Mutating a nanobody against 2-oxoglutarate dehydrogenase E1

The target was a sequence from bacterial 2-oxoglutarate dehydrogenase E1: MKAITLWQPWAQAIALGLKRIETRSWATHYRGPVAIHAAKRPLPDMTPFAGIFPDGTAFPPGAVIAITSIEDCLPMTEAFISGLSGTERLLGVYAPGRFAWILGPIRPLQPVIPISGHQGLWNWKQM

The starting nanobody, numbered sequentially like the target: EVQLVESGGGLVQAGGSLRLSCVASGIDLSLILTAWYRQPPGNERDWVATIKDDYIRYADSVKGRFTVSRDNAKNTLYLQMNSLEPEDTATYYCWDWFGGIWGQGTLVTVSS

Modelled complex:
């Protein structure tokens, strides 16, 4: 299965359905299942995001935490950016010349699957 | 390389005002979440304010007295501090939340 690595809290934002668009500087032609991998990077102070995540939300590091799909990949325009909700804009990097990867339905994993991540759209070999 | 440089700190009497600046290089402040933190002498860093686009939040201790703003043309974050109190005495830092980069800090001393 393909996988993509994000830092927390953005990986968990996808797992909770708060973030429905992944933002990247590069486009992909891939469409289909994708695992959401949370990087090992330590969670920073979450005080700036008070009220965005439900109380008691866990932010697992170094693991595959959800399965979704890449349904589309759109270049960002001013019109596209202006149509986004405030929450979506908060949870991504939106500027013209970047790409919006549109995610499908989210399936959070319980338990999460510990694994090291890789750059880009990488192959996760499930055992 | 990302750098954040704070300035505008100093000594001020209680009831006074100061405006702090944070100039960024190597990153576009308009695209990221940034925050002001402060570290009182002998204490931990405390969150003060957050800004990303129209998302603006303040710590309860500074609401109504402090205002965070941004000048995108100058790639500069501001903290306007009014009605200063001795409890506001601290080193003030700007912080790139996403990249985990801190500035060097600027000292604010509020005398009674």
């Amino acid at each position: 299965m393909k996988a993509i690595t994000l830092w927390q809290p953005w990986a968990q934002a996808i797992a909770l359905g708060l973030k429905r668009i992944e933002t990247r500087s590069w486009a992909t032609h891939y469409r289909g299942p994708v695992a959401i991998h949370a990087a090992k990077r330590p969670l920073p102070d979450m005080t700036p995001f008070a009220g965005i995540f439900p109380d008691g939300t866990a932010f697992p590091p170094g693991a595959v935490i959800a399965i979704t799909s890449i349904e589309d990949c759109l270049p960002m325009t001013e019109a596209f950016i202006s149509g986004l909700s405030g929450t979506e804009r908060l949870l991504g990097v939106y500027a013209p010349g970047r790409f919006a990867w549109i995610l499908g339905p989210i399936r959070p994993l319980q338990p999460v699957i510990p694994i090291s991540g890789h750059q880009g759209l990488w192959n996760w070999k499930q055992m | 390389e990302v750098q954040l440089v704070e300035s505008g700190g100093g000594l001020v009497q209680a009831g006074g005002s100061l405006r702090l600046s944070c100039v960024a290089s190597g990153i576009d402040l308009s695209l990221i979440l940034t925050a002001w933190y402060r570290q009182p002498p002998g204490n931990e860093r405390d969150w003060v304010a957050t800004i990303k686009d129209d998302y603006i939040r303040y710590a309860d201790s500074v609401k109504g007295r402090f205002t965070v703003s941004r000048d995108n043309a100058k790639n500069t974050l501001y903290l306007q501090m009014n009605s200063l109190e001795p409890e506001d005495t601290a080193t003030y830092y700007c912080w790139d939340w996403f990249g985990g980069i801190w500035g060097q800090g600027t000292l604010v001393t509020v005398s009674s």

Every structure and binding effect here was predicted by computer, and none was measured.

The first step was K52W, in the binder's CDR2. Lys52 had hydrogen-bonded to the backbone of the target's Arg89 and Gly92 and rested against Leu90. Predicted binding got much worse, so the starting design remained the incumbent, the best so far. No reliable pose emerged. A slim lysine can reach backbone carbonyls with its amine, and a rigid indole probably could not fit the same space.

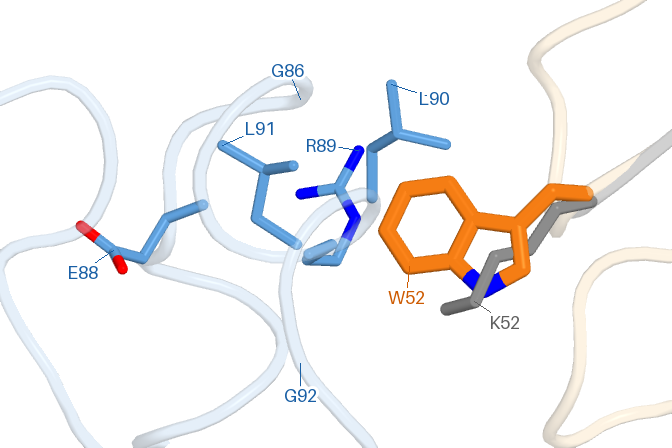
K52W overlaid on the earlier pose near the target's Arg89, Leu90 and Gly92, with the old side chain gray, the new one orange and target residues blue. Only one of the repeated predictions is pictured each time, with dashes for its possible hydrogen bonds; some don't hold up in repeat predictions, and the text doesn't count them.

Next came D54E/Y55E. The binder's Asp54 had formed a salt bridge with the target's Arg89, while Tyr55 hydrogen-bonded to the Pro48 backbone and packed against Ile52 and Leu90. The pair was predicted to be strongly affinity-reducing and was dropped. The model could not settle on a complex. Putting a charge against greasy residues seems costly, though either mutation could have been responsible.

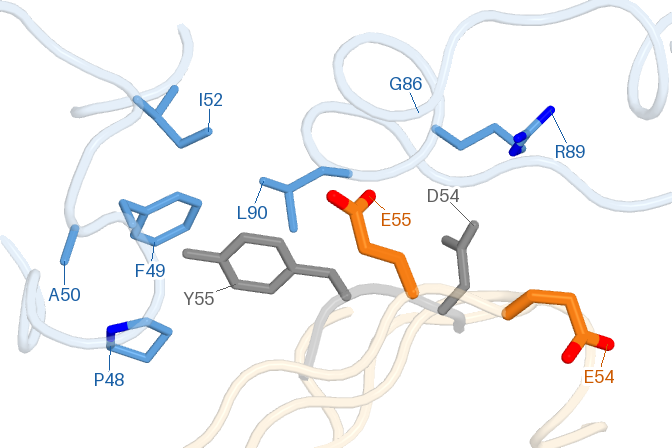
D54E/Y55E beside the target's Pro48, Ile52, Arg89 and Leu90.

D54V/G99A replaced the same salt-bridging aspartate, along with a CDR3 glycine that only grazed the target's Arg41. With these in place, the binder was expected to bind worse, and the incumbent stayed. Val54 lay against Arg89, the binder's Asp53 took over the salt bridge, and Ala99 still made little contact. The binder's Trp95 and Trp97 lost touch with the target's Pro44 and Met46, respectively, so a wider shift may have contributed.

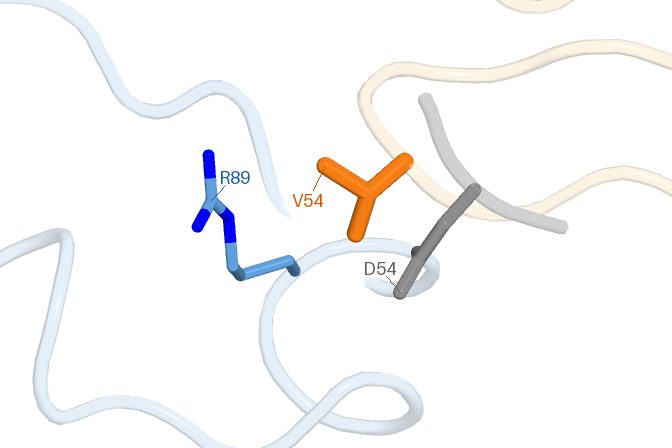
D54V next to the target's Arg89.

Y55W enlarged the binder ring that sat among the target's Pro48, Ile52 and Leu90. Modelled binding stayed about where it was, and the mutation was not kept. Trp55 touched all of those residues, but the tyrosine's hydrogen bond and the Asp54 salt bridge disappeared. Broader nonpolar packing may have offset those losses.

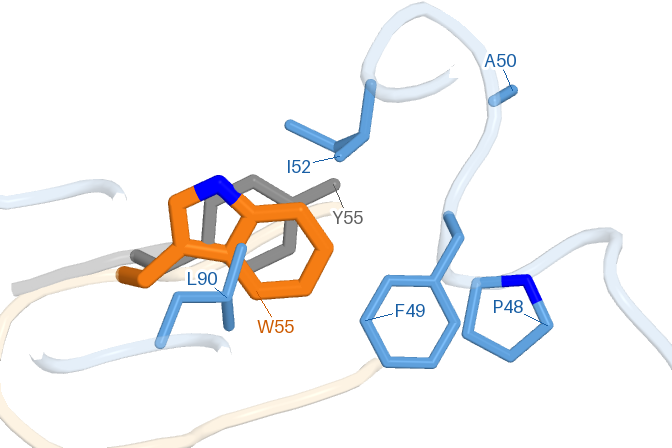
Y55W among the target's Pro48, Ile52 and Leu90.

D54Q exchanged the binder's acidic partner for Arg89 for a neutral amide. It came out as affinity-reducing in the prediction and was set aside. Gln54 found no lasting contact, and the binder's Trp95 lost the target's Pro44. Losing the charge may have mattered, although the previous step had shed that salt bridge without penalty.

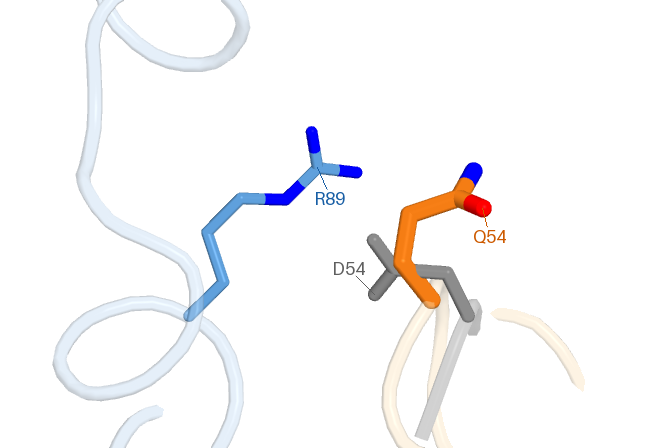
D54Q near the target's Arg89.

Y55T put a small side chain where the binder's tyrosine had spanned the target's Pro48, Ile52 and Leu90. This binder was expected to bind far worse and was discarded. Its pose was uncertain. Since tryptophan had been tolerated, this patch probably needed the reach and flat surface of an aromatic ring.

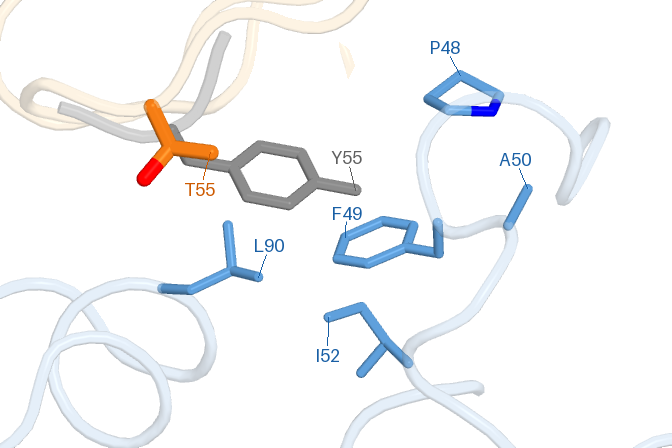
Y55T overlaid on the earlier pose, with the target's Pro48, Ile52 and Leu90.

W95Q changed a CDR3 tryptophan that had leaned on the target's Pro44. Predicted binding got better, and this design became the incumbent. Gln95 made no steady contact, while the binder's Lys52 gained a hydrogen bond to the target's Leu90 backbone. Removing bulk may have let the binder seat more comfortably, but the contacts gave no direct explanation.

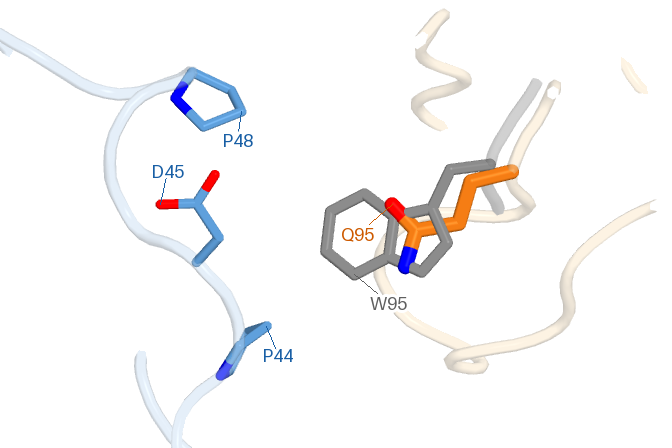
W95Q near the target's Pro44, Asp45 and Pro48.

W97Y altered the binder's most widely connected residue. Trp97 had nestled among the target's Pro9, Trp10, Pro44, Met46, Pro48 and Phe49 and hydrogen-bonded to the Asp45 backbone. The mutation was computed to be roughly affinity-neutral and was not adopted. Tyr97 gave up Pro9, Trp10 and Met46 but kept the rest, suggesting that an aromatic ring with a hydrogen-bond donor supplied the essentials.

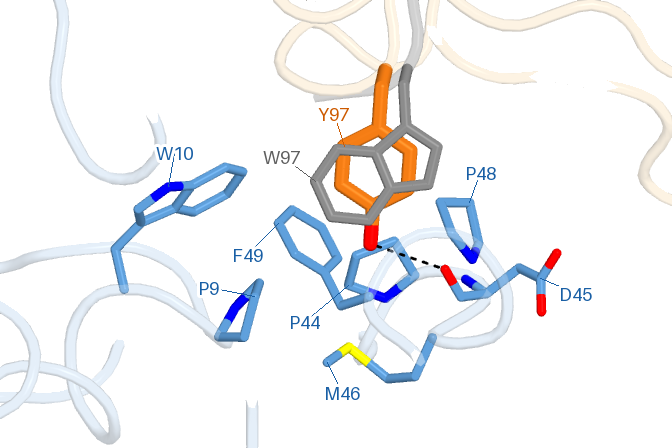
W97Y among the target's Pro9, Trp10, Pro44, Asp45, Met46, Pro48 and Phe49.

T34V/W97F paired a mutation at that same tryptophan with one at CDR1's Thr34, which had no regular target contact. The resulting binder was expected to bind much worse, leaving the incumbent unchanged. No dependable complex was found. Phenylalanine lacks the donor that tryptophan and tyrosine share, a plausible cause, though Val34 might also have disturbed the nanobody's fold.

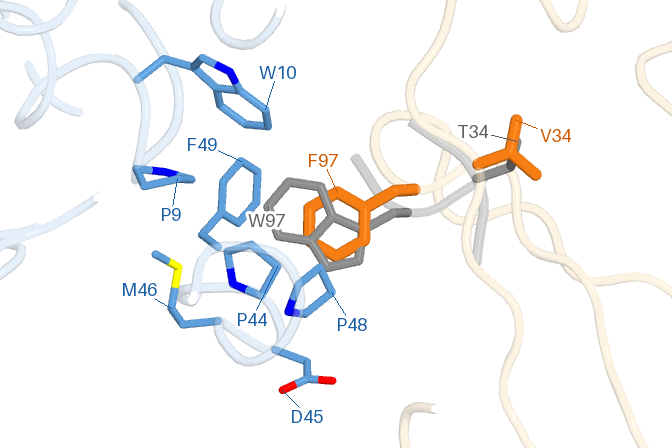
T34V/W97F with the target's Trp10, Pro44, Asp45, Pro48 and Phe49.

D54P/R57N replaced the binder's Asp54, salt-bridged to Arg89, and Arg57, which brushed the target's Pro48 and Ala50. Modelled binding got worse, and the pair was dropped. Pro54 touched the target's Gly86 instead, while Asn57 stayed peripheral. Proline may have strained the CDR2 turn as well as removing its charge, but the mutations were not tested separately.

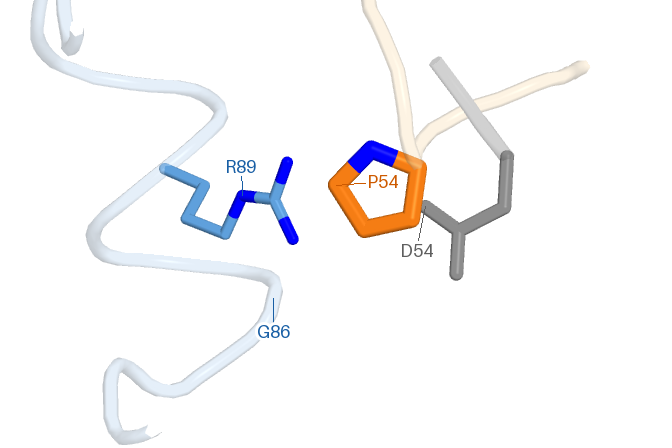
D54P beside the target's Gly86 and Arg89.

Y55W/F98N followed. In the incumbent, Tyr55 hydrogen-bonded to the target's Pro48 backbone and touched Leu90, while Phe98 lay against Trp7 and Trp10 and made a backbone hydrogen bond to Arg41. The pair was predicted to be strongly affinity-enhancing and gave a new incumbent. Trp55 contacted Ile52 and Leu90, Asn98 kept only Trp10, and the Arg89 salt bridge passed from the binder's Asp54 to Asp53. The earlier neutral result for Y55W hinted that Asn98 mattered, but that test preceded W95Q, and the contacts did not explain so large a gain.

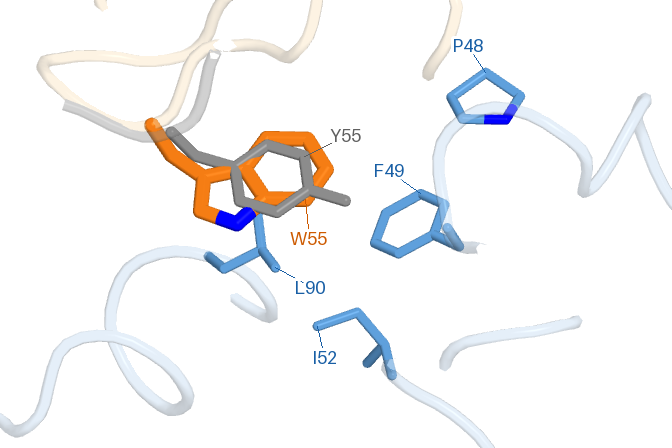
Y55W with the target's Pro48, Phe49, Ile52 and Leu90.

W97D placed a short acid where the binder's tryptophan had filled the pocket lined by the target's Pro9, Trp10, Pro44, Met46 and Phe49. The binder was expected to bind far worse, and the mutation was rejected. No convincing pose remained. Aspartate would likely leave the pocket underfilled while burying a charge in nonpolar surroundings.

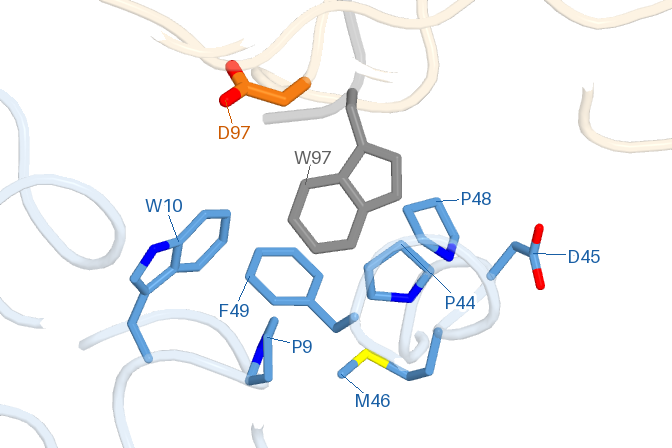
W97D overlaid on the earlier pose, with the target's Trp10, Pro44, Met46 and Phe49.

L33W enlarged a CDR1 leucine that had touched the target's Phe49. Predicted binding hardly moved, so Leu33 stayed. Trp33 additionally reached Trp10 and Leu90 and hydrogen-bonded to the Leu90 backbone, but the binder's Lys52 lost its bonds to Arg89, Leu90 and Gly92. The new contacts apparently just paid for those they displaced.

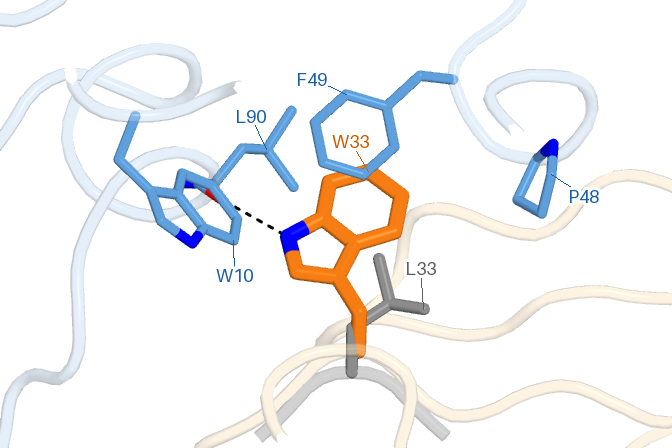
L33W among the target's Trp10, Phe49 and Leu90.

L33I/T50S made conservative swaps at the binder's Leu33 and Thr50, which had rested on the target's Phe49 and Pro48, respectively. The pair was modelled as about affinity-neutral and was not retained. Both contacts survived, Ile33 added Leu90, and the binder's Trp55 traded Ile52 for Pro48 and Phe49. Similar side chains seemed to do much the same job.

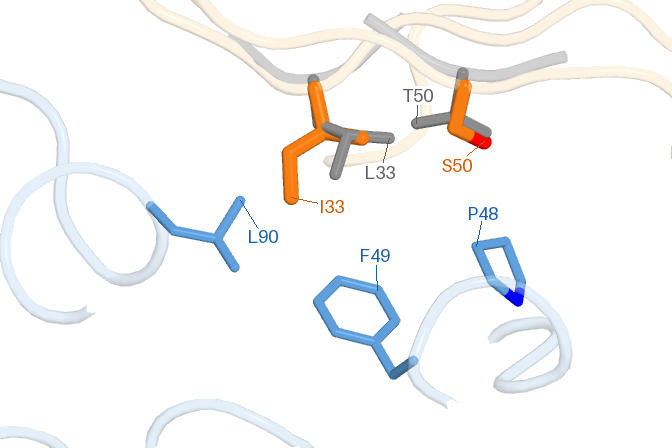
L33I/T50S beside the target's Pro48, Phe49 and Leu90.

W55Y/G99N restored tyrosine where the binder's Trp55 had contacted Ile52 and Leu90, and replaced Gly99, whose backbone now hydrogen-bonded to the target's Arg41. This binder was expected to bind better and became the incumbent. Tyr55 kept Leu90 and hydrogen-bonded to the target's Ala50 backbone, while Asn99 preserved the Arg41 bond. The binder's Ala35 and Tyr37 closed onto Pro48, and Thr50 bonded to its backbone, although Tyr37 stopped packing against Asp45. A snugger fit around Pro48 may explain the gain, which could not be assigned to either mutation alone.

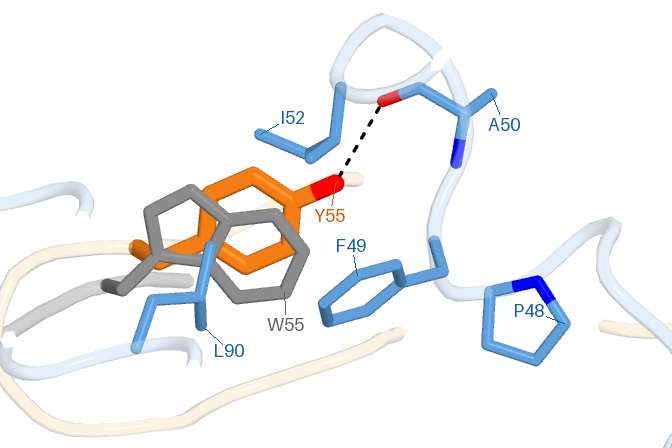
W55Y with the target's Pro48, Ala50, Ile52 and Leu90.

Y55R/W97F changed the binder's tyrosine at Ala50 and Leu90 together with the pocket tryptophan that bonded to Asp45. Computed binding got much worse, and the incumbent held. Arg55 only skimmed the target's Pro48 and Leu90. Phe97 retained Trp10, Pro44, Pro48 and Phe49 but lost Pro9, Met46 and the hydrogen bond, and the binder's Ala35 and Tyr37 left Pro48. Both aromatic anchors were probably weakened, in unknown proportions.

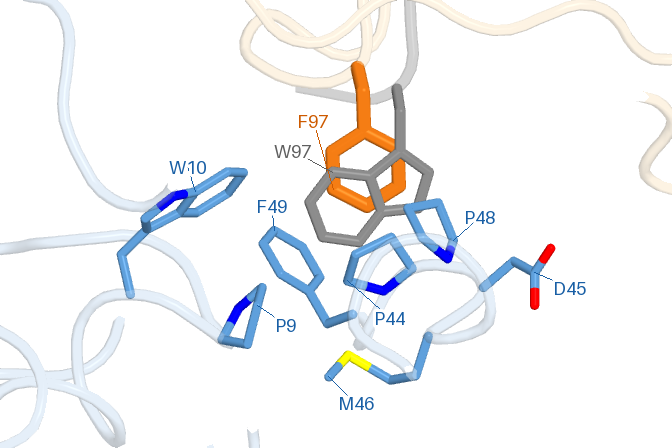
W97F among the target's Trp10, Pro44, Asp45, Pro48 and Phe49.

The best design overall carried W95Q/F98N/G99N, had a confidently modelled interface, and was predicted to bind far better than the start: EVQLVESGGGLVQAGGSLRLSCVASGIDLSLILTAWYRQPPGNERDWVATIKDDYIRYADSVKGRFTVSRDNAKNTLYLQMNSLEPEDTATYYCQDWNNGIWGQGTLVTVSS

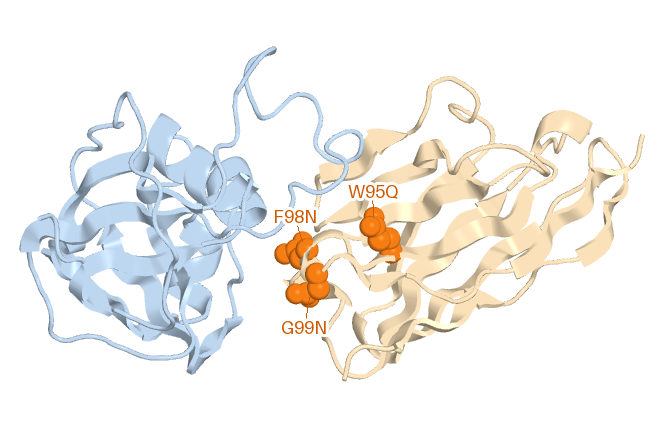
The final complex, with the target pale blue, the binder pale orange and side chains differing from the start as orange spheres.

For this target, the predictions favored two aromatic anchors that can donate hydrogen bonds. Tryptophan or tyrosine at binder position 97 fitted against the target's Pro44, Pro48 and Phe49 and bonded to the Asp45 backbone, while either ring at 55 covered Leu90. Around them, the models favored a slender Lys52 for the backbone from Arg89 to Gly92, a nonpolar residue at 33 for Phe49, and the binder's Ala35, Tyr37, Trp47 and Thr50 close around Pro48. Keeping Asp54 was preferred, even when Asp53 supplied the salt bridge to Arg89.

Elsewhere in CDR3, the predictions favored amides: glutamine at 95 and, with less certainty because each arrived alongside another mutation, asparagine at 98 and 99. They argued against tryptophan at 52, small or charged residues at either anchor, and probably phenylalanine at 97, which was only tried in pairs. Extra contact alone did not guarantee better predicted binding.